# An antibody Fv against an Xre/MbcA/ParS antitoxin domain

The target was an antitoxin Xre/MbcA/ParS toxin-binding domain-containing protein from Hyphomicrobiales, possibly just one domain of it.

Target sequence: MFIIPQRTRRHRAEKNQPLTVEESDRAVRLVRVQTLAGDTFDVDKANIWLRRSLAELHGETPLAVAQTETGGRVVETILGKIACGAAA

Starting Fv: VH: QVQLPESGPRLVKPSETLSLTCSVSGESSSFRGYYWTWIRQHPGKGLEWIGNILHDGKTNYSPSLKTRLTISIDTSKNQFYLRLNSATAADTAVYYCARLPLRRYPLKGKDKASNVWGQGTTVTVSS VL: DIVMTQSPLSLPVTPGEPASISCRSSQSLLDSLGFDLLDWYLQKPGQSPQLLIYLADNRYSGVPDRFSGSGSGTYFTLKISRVEAEDVGVYYCMQLLQLPFTFGQGTKVEIK

Structure prediction before any mutation:
């Protein structure tokens, strides 16, 4: 786990803080989920769907749920169902 | 292209059974993934869903007709069938068969499952 | 049964002008994955119904871009941006959320 030291006052530029491991992993997950949604739908439809409140997600949006590791895997599973279950 | 010609008697006497066949012809396609559907349209009226069948024989019937209705499928003959027992004048209609996809999510770059209707056959129930 | 109500039932139009048809359902057509299970069909004179719009706002393959669908939940609209003579016929909305699947009453579009 990467933690920004409390004693790094000289390096506390507002936008000069490095990402933690957790923040980097979240960013990668979000990109992966957005990429998978774009591969499942057209880009415009993917952007709409990612922001849509779903009953399958108990009223949450795919984008909000995907901010956690477990939530990201749930969203990827839903996208897999949509991609595979469209014919079944 | 897939075609769905309907065939069967055009005149049916009251109390007799209305029987129609939908023949599936054209390009080779799977029976999986579709509702094999019967829809009718009374003279001067709108469309009414009657029922459907899946490739494995599972059926769904309109509640208003289910006591008289049998839909069946024979995948080896590429046909599915409609039987409506105890016909009355109220059953006079144009009957359509249709292949409707089970679910058509808007997938990128994929052929959205085709929606195909027969040309319709008029059945008159009259003495 | 889900009741589908169309308005208007008759729509005389002048070619080149826009047209709008509404469809209201007695309950929400939104499924758990965020899709409205609502299709639009056109039945041209003497023809079988043909699909125009599926899942409320998705244009079916080969349908001109002057046709568009919108709405969600219980209220849906089909729009034709500029009506052409070939667009005459009866338009139907159909819900596919629950059995029995049901249609609206139809909207007859005809040239004035």
């Amino acid at each position: 786990m990467f933690i920004i030291p409390q004693r790094t006052r000289r390096h506390r530029a507002e936008k000069n803080q490095p990402l933690t491991v957790e923040e980097s992993d979240r960013a990668v997950r979000l990109v992966r989920v957005q990429t998978l949604a774009g591969d499942t739908f057209d880009v415009d439809k993917a952007n709409i769907w990612l922001r849509r409140s779903l009953a399958e997600l108990h009223g949450e949006t795919p984008l909000a749920v995907a901010q956690t590791e477990t939530g990201g895997r749930v969203v990827e599973t839903i996208l897999g169902k949509i991609a595979c279950g469209a014919a079944a | 292209q897939v075609q769905l010609p309907e065939s069967g008697p055009r005149l049916v006497k009251p109390s007799e059974t209305l029987s129609l066949t939908c023949s599936v012809s054209g390009e080779s396609s799977s029976f999986r993934g579709y509702y094999w559907t019967w829809i009718r349209q009374h003279p001067g009226k709108g469309l009414e869903w009657i029922g459907n069948i899946l490739h494995d024989g599972k059926t769904n019937y309109s509640p208003s007709l289910k006591t008289r209705l049998t839909i069946s499928i024979d995948t080896s003959k590429n046909q599915f069938y409609l039987r409506l027992n105890s016909a009355t004048a109220a059953d006079t209609a144009v009957y359509y068969c249709a292949r409707l996809p089970l679910r058509r999510y808007p997938l990128k770059g994929k052929d959205k499952a085709s929606n195909v209707w027969g040309q319709g056959t008029t059945v008159t129930v009259s003495s | 049964d889900i009741v589908m109500t169309q308005s208007p039932l008759s729509l005389p139009v002048t070619p080149g002008e826009p047209a709008s048809i509404s469809c209201r359902s007695s309950q929400s057509l939104l499924d758990s994955l965020g899709f409205d299970l609502l299709d639009w069909y056109l039945q041209k004179p003497g023809q079988s119904p043909q699909l125009l719009i599926y899942l409320a706002d998705n244009r079916y393959s080969g349908v001109p871009d002057r046709f568009s669908g919108s709405g969600s939940g219980t209220y849906f609209t089909l729009k034709i941006s500029r009506v052409e003579a070939e667009d005459v016929g009866v338009y139907y909305c159909m819900q596919l959320l629950q059995l029995p699947f049901t249609f609206g009453q139809g909207t007859k579009v005809e040239i004035k």

Its site combined hydrophobic residues (F41, W49, I78, I82) with charged ones (D39, K45, R52, E56, K81) and the C-terminal tail. Heavy CDR-H3 and light CDR-L1 supplied most of the starting contacts. All structures and binding outcomes here were computed, not measured.

Numbering is sequential along each chain, and residues not marked heavy or light belong to the target. Each step was compared with the template, the best design up to that point.

## The loops around F41

Step 1 made heavy L102->F, where the leucine only grazed A87. With this variant in place, the binder was predicted to hold the target about as before. The phenylalanine found no lasting contact, so its extra bulk apparently went unused, and the leucine stayed.

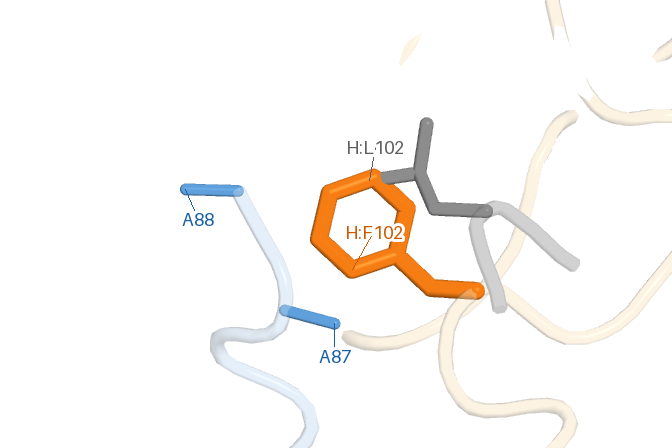
Heavy L102->F near target A87 and A88, with the old side chain gray, the new one orange and target residues blue. Each close-up shows one of several predicted models, with close polar atoms joined by dashes; a bond that most other predictions lack is treated as absent in the text.

Step 2 tried light F35->Y, whose original ring lay against F41 and W49. The predicted effect on binding was unfavorable, and the mutation was dropped. No reliable pose emerged, but a hydroxyl may be costly to bury among these aromatic neighbors.

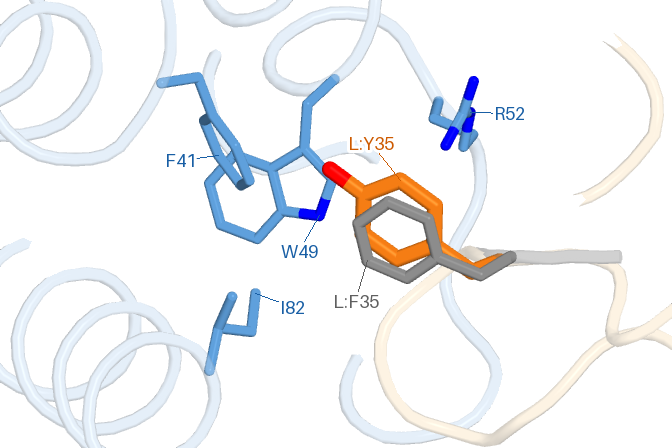
Light F35->Y with target F41, W49, R52 and I82.

Step 3 combined heavy Y105->F, P106->F and K108->H. The tyrosine had rested on I82 and the proline on F41 and K45, while the lysine touched D39 and F41 and formed a backbone-to-backbone hydrogen bond with T40. The outcome was a large loss of predicted binding, and the template stood. The variant could not be placed with confidence. Losing both the proline's rigidity and the charge beside D39 may have unsettled the loop, though no single mutation could be blamed.

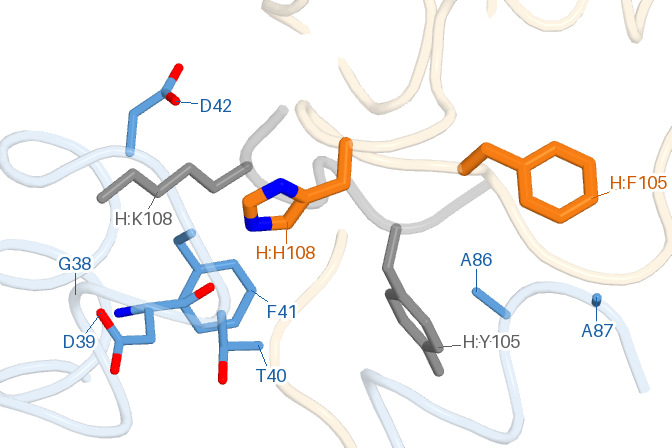
Heavy K108->H and Y105->F laid onto the earlier pose, with target G38 to D42, A86 and A87.

Step 4 made heavy L102->M, Y105->M and K108->R, at the positions facing A87, I82 and the D39 to F41 stretch, respectively. This binder was predicted to bind more loosely and was set aside. Heavy M102 made no stable contact, heavy M105 still met I82, and heavy R108 kept T40 and F41 but traded D39 for a hydrogen bond to the G38 backbone. Light S32 gained packing on E56, while heavy P106 left K45 and light F35 left W49. Those losses may have outweighed the gains.

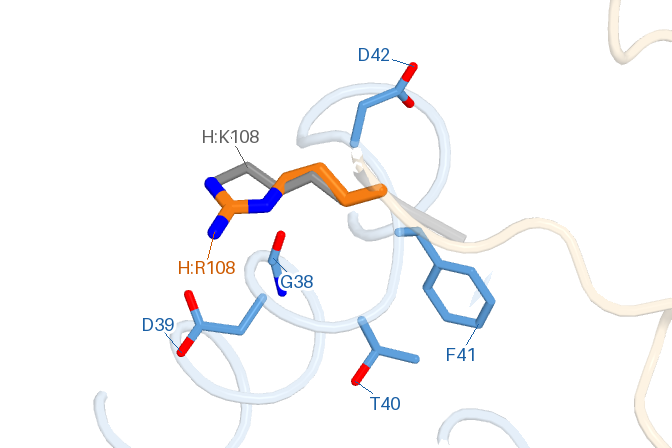
Heavy K108->R with target G38, D39, T40, F41 and D42.

## The light-chain loops and their heavy-chain neighbors

Step 5 brought together heavy R103->W, light L33->W and light G34->L. The arginine had no steady partner. Light L33 touched E56 and hydrogen-bonded through its backbone to W49, and the backbone of light G34 bonded to R52. The computed effect was strongly unfavorable, so none was kept. There was no trustworthy pose, but glycine allows backbone angles and close approaches that leucine does not, which offered one possible explanation.

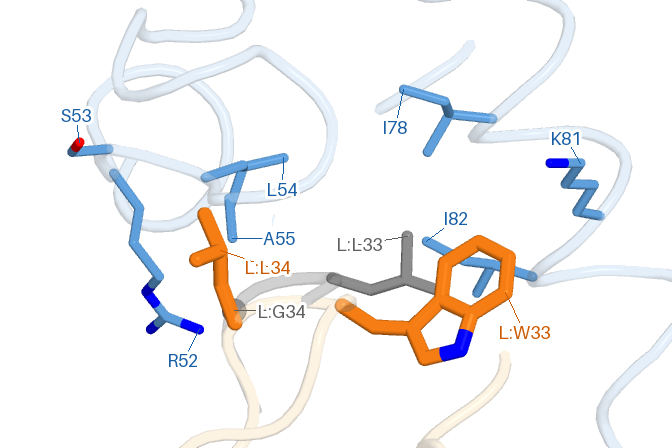
Light L33->W and G34->L laid onto the earlier pose, with target R52 to A55, I78, K81 and I82.

Step 6 made heavy Y105->R, light S32->T and light F35->V. The tyrosine had covered I82, the serine had shared a backbone hydrogen bond with E56, and the phenylalanine had met F41 and W49. The result was a predicted loss of binding, leaving the template unchanged.

The pose shifted. Heavy R105 packed against A83 and bonded to its backbone, light T32 kept the E56 bond and added A55, and light V35 touched F41 and I82 but not W49. Despite new contacts elsewhere, heavy L107 came off I82 and A83, and heavy P106 off K45. The added contacts seemed a poor exchange for the original hydrophobic fit.

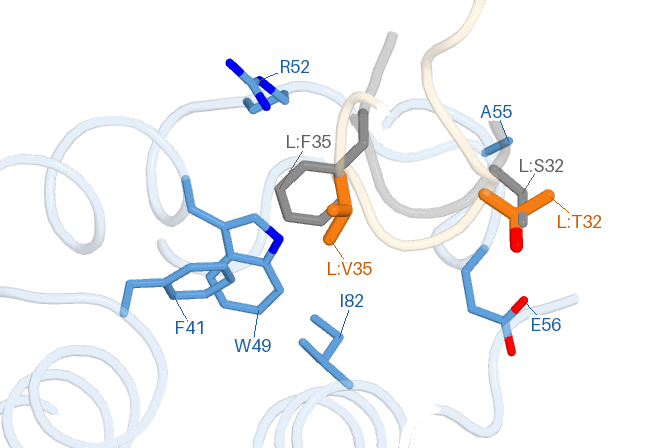
Light S32->T and F35->V with target F41, W49, R52, A55, E56 and I82.

Step 7 tested heavy R103->L, light L33->V and light G34->Q, again changing the unengaged arginine and the pair whose backbones bonded to W49 and R52. The variant was expected to bind far more weakly and was discarded. It gave no dependable pose. The glycine was again a suspect, although valine's branching could also have strained the loop.

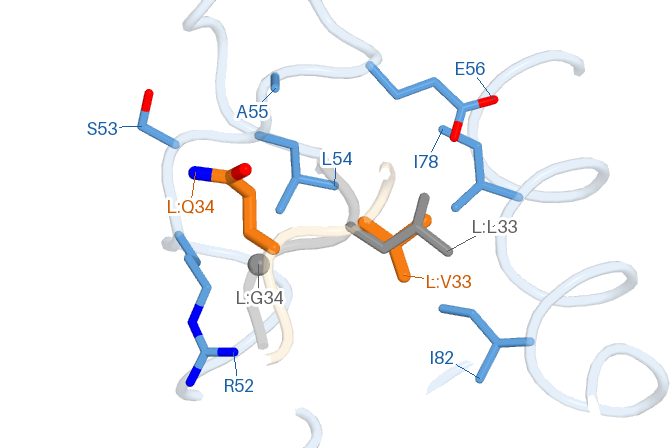
Light L33->V and G34->Q with target R52 to E56, I78 and I82.

Step 8 made light N58->K in CDR-L2, replacing an asparagine that hydrogen-bonded to K45. The modelled effect on binding was unfavorable, and the asparagine was retained. The pose was uncertain, but the chemistry suggested a cause: a hydrogen-bond acceptor had become a positive charge facing another lysine.

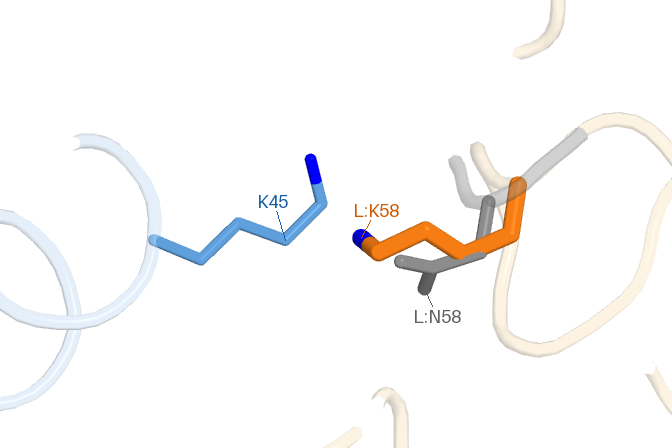
Light N58->K with target K45.

Step 9 joined heavy R103->D, heavy Y105->N and light G34->S. Of the old residues, the tyrosine touched I82, the glycine bonded to R52, and the arginine had no regular contact. The outcome was a steep fall in predicted binding, and the set was rejected. No credible pose was found. Even serine might be too much at light 34, but every variant replacing that glycine also replaced heavy R103, so their effects could not be separated.

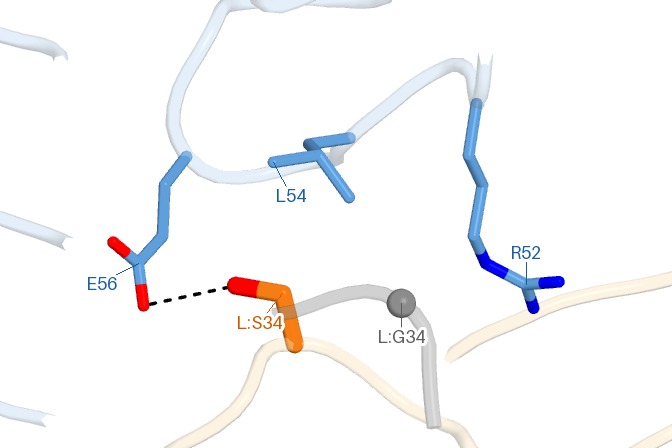
Light G34->S with target R52, L54 and E56.

Step 10 tried light L33->Y alone, where the leucine had packed on E56 and its backbone had bonded to W49. Once this mutation was made, the binder was predicted to bind more tightly, and it became the template. The tyrosine kept both interactions and reached I78, K81 and I82, while light S32 gained packing on E56. The longer, flat side chain probably covered helix surface that leucine had left exposed.

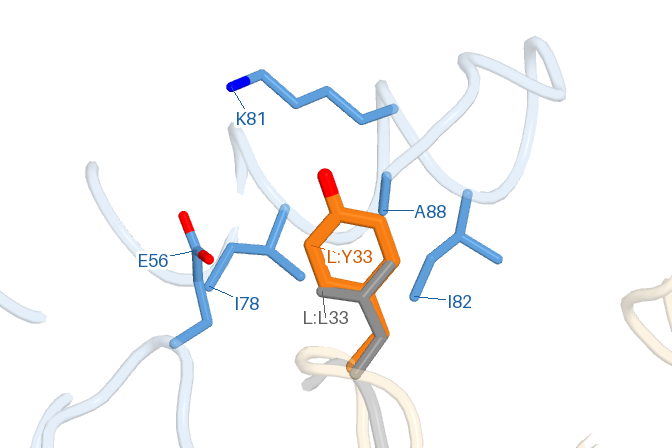
Light L33->Y with target E56, I78, K81, I82 and A88.

## The tip and flank of CDR-H3

Step 11 made heavy P106->I, removing the proline that sat on F41 and K45. Its effect was computed to be unfavorable, and it was not carried forward. Isoleucine touched the same residues and light D57 gained a salt bridge with K45, but light F35 moved from W49 to I82. Proline may have mattered more for loop shape than for hydrophobic surface.

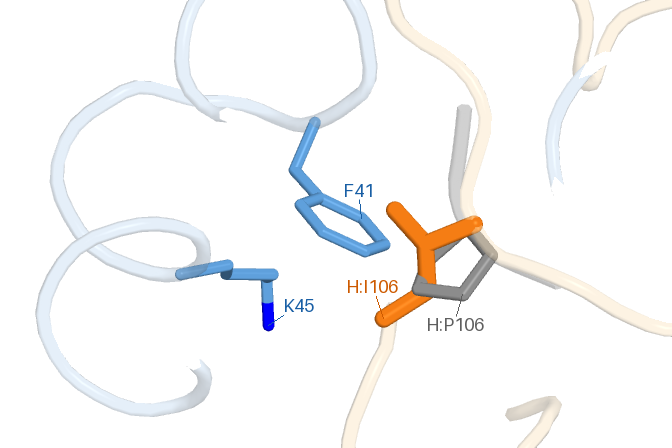
Heavy P106->I with target F41 and K45.

Step 12 tested heavy A113->Y, at a position with no steady target contact. The outcome was no real change in predicted binding, so the alanine remained. The tyrosine did not engage the target either, presumably because it lay too far away.

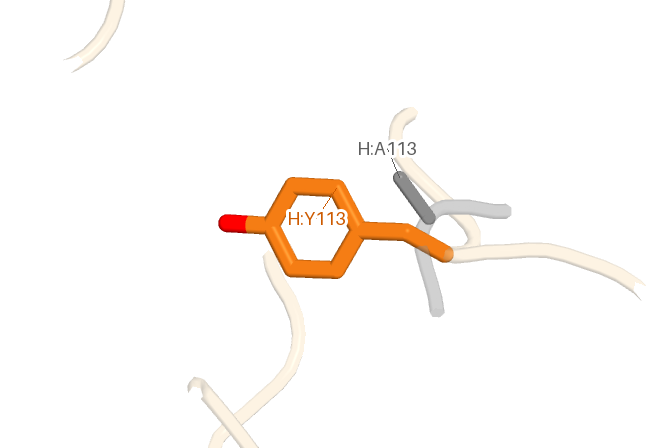
Heavy A113->Y, with no target residue close enough to draw.

Step 13 returned to the proline on F41 and K45 with heavy P106->F. This variant was predicted to hold the target more loosely and was dropped. The ring only brushed T40, F41 and D42, and heavy L107 lost I82, though light S32 picked up A55. As with isoleucine, a larger residue appeared to disturb nearby packing.

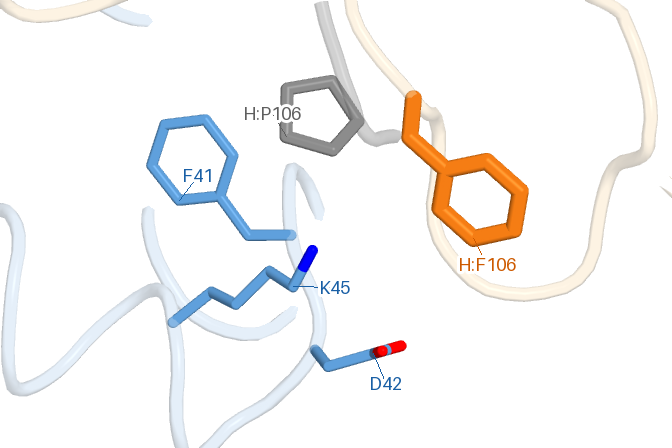
Heavy P106->F with target F41, D42 and K45.

## The periphery and the I78 to I82 helix face

Step 14 combined heavy R104->F, heavy A113->Y and light L96->R, none of them at a position in steady contact with the target. The predicted effect was neutral, and the template was kept. The new side chains also stayed clear of the target, and light Y33 lost its contact with K81 at no evident cost.

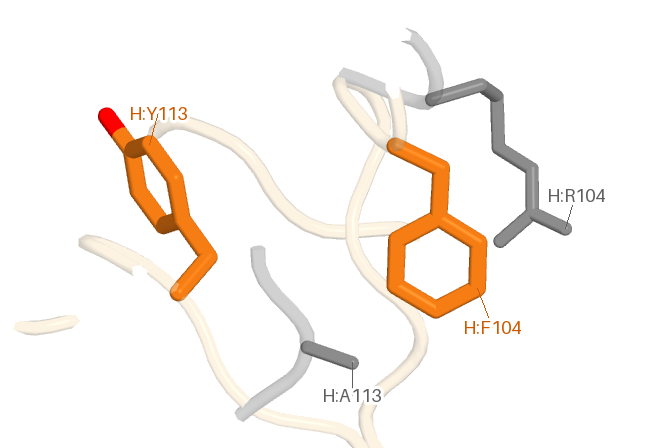
Heavy A113->Y and R104->F, with the old binder laid onto the new pose and no target residue close enough to draw.

Step 15 made heavy R104->F, light L96->R and light L99->P, again replacing residues without lasting target contacts. The outcome was a gain in predicted binding, and all three entered the template. The contacts did not explain it: none of the new residues engaged the target, and a hydrogen bond from light S32 to E56 dropped out. Comparison with step 14 pointed toward light P99, perhaps through stiffening CDR-L3, but that mutation was never tested alone.

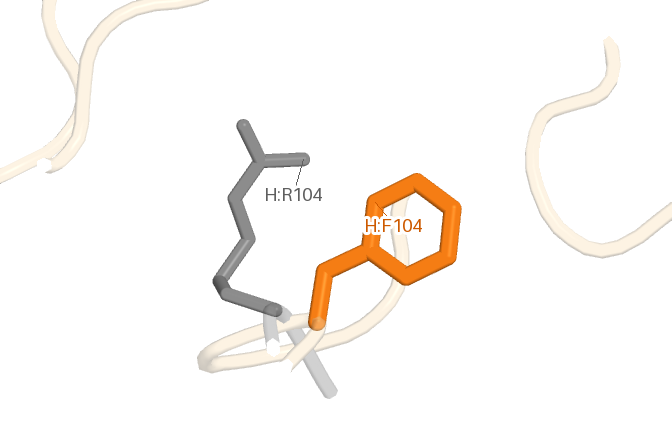
Heavy R104->F, with no target residue close enough to draw.

Step 16 tried light Y33->F. The tyrosine then lay against E56, I78, K81, I82 and A88, with its backbone bonded to W49. With phenylalanine there, the binder was predicted to bind much as before, so the tyrosine stayed. All those contacts survived and light S32 regained a hydrogen bond to E56, suggesting that the ring mattered and the hydroxyl added little.

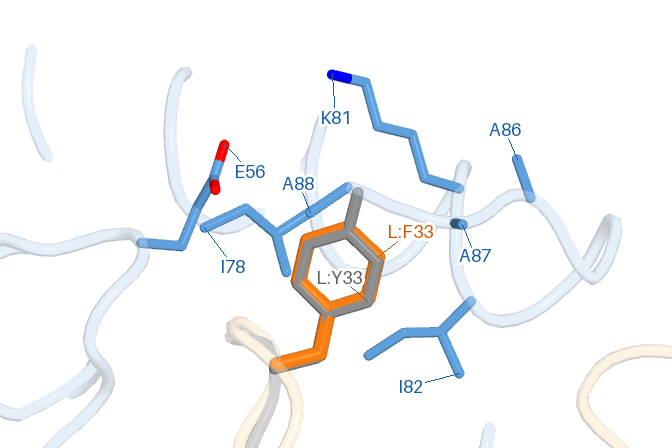
Light Y33->F with target E56, I78, K81, I82 and A86 to A88.

## What the site favored

The best design came from step 15 and carried heavy R104->F with light L33->Y, L96->R and L99->P. It had a confidently modelled interface and was predicted to bind far better than the starting Fv.

Final sequence: VH: QVQLPESGPRLVKPSETLSLTCSVSGESSSFRGYYWTWIRQHPGKGLEWIGNILHDGKTNYSPSLKTRLTISIDTSKNQFYLRLNSATAADTAVYYCARLPLRFYPLKGKDKASNVWGQGTTVTVSS VL: DIVMTQSPLSLPVTPGEPASISCRSSQSLLDSYGFDLLDWYLQKPGQSPQLLIYLADNRYSGVPDRFSGSGSGTYFTLKISRVEAEDVGVYYCMQRLQPPFTFGQGTKVEIK

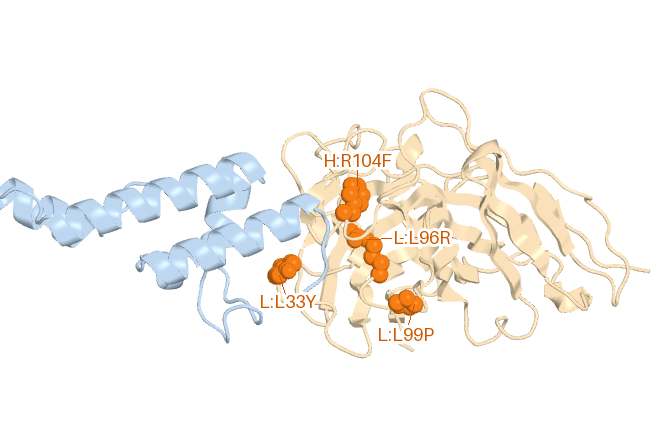
The final complex, with the target pale blue, the binder pale orange and side chains that differ from the start as orange spheres.

The predictions favored an aromatic ring at light 33, tyrosine or phenylalanine, spread over I78, K81 and I82. They also favored phenylalanine at light 35 against F41 and W49, proline at heavy 106 on F41, and asparagine at light 58 to accept a hydrogen bond from K45. Heavy Y105 and L107 supplied hydrophobic cover for I82, and heavy R103 lay against G85 and A87 in the final model.

Backbone hydrogen bonds completed the interface, linking heavy K108 to T40 and light S32, Y33 and G34 to E56, W49 and R52. Keeping light G34 with heavy R103, and heavy Y105 and K108, looked prudent, although these were only changed in combinations.

The predictions disfavored a hydroxyl on the light 35 ring, a positive charge facing K45 and bulkier residues at heavy 106. Larger side chains at heavy 102 or 113 brought nothing, and new contacts did not pay when they came with lost packing on W49 or I82.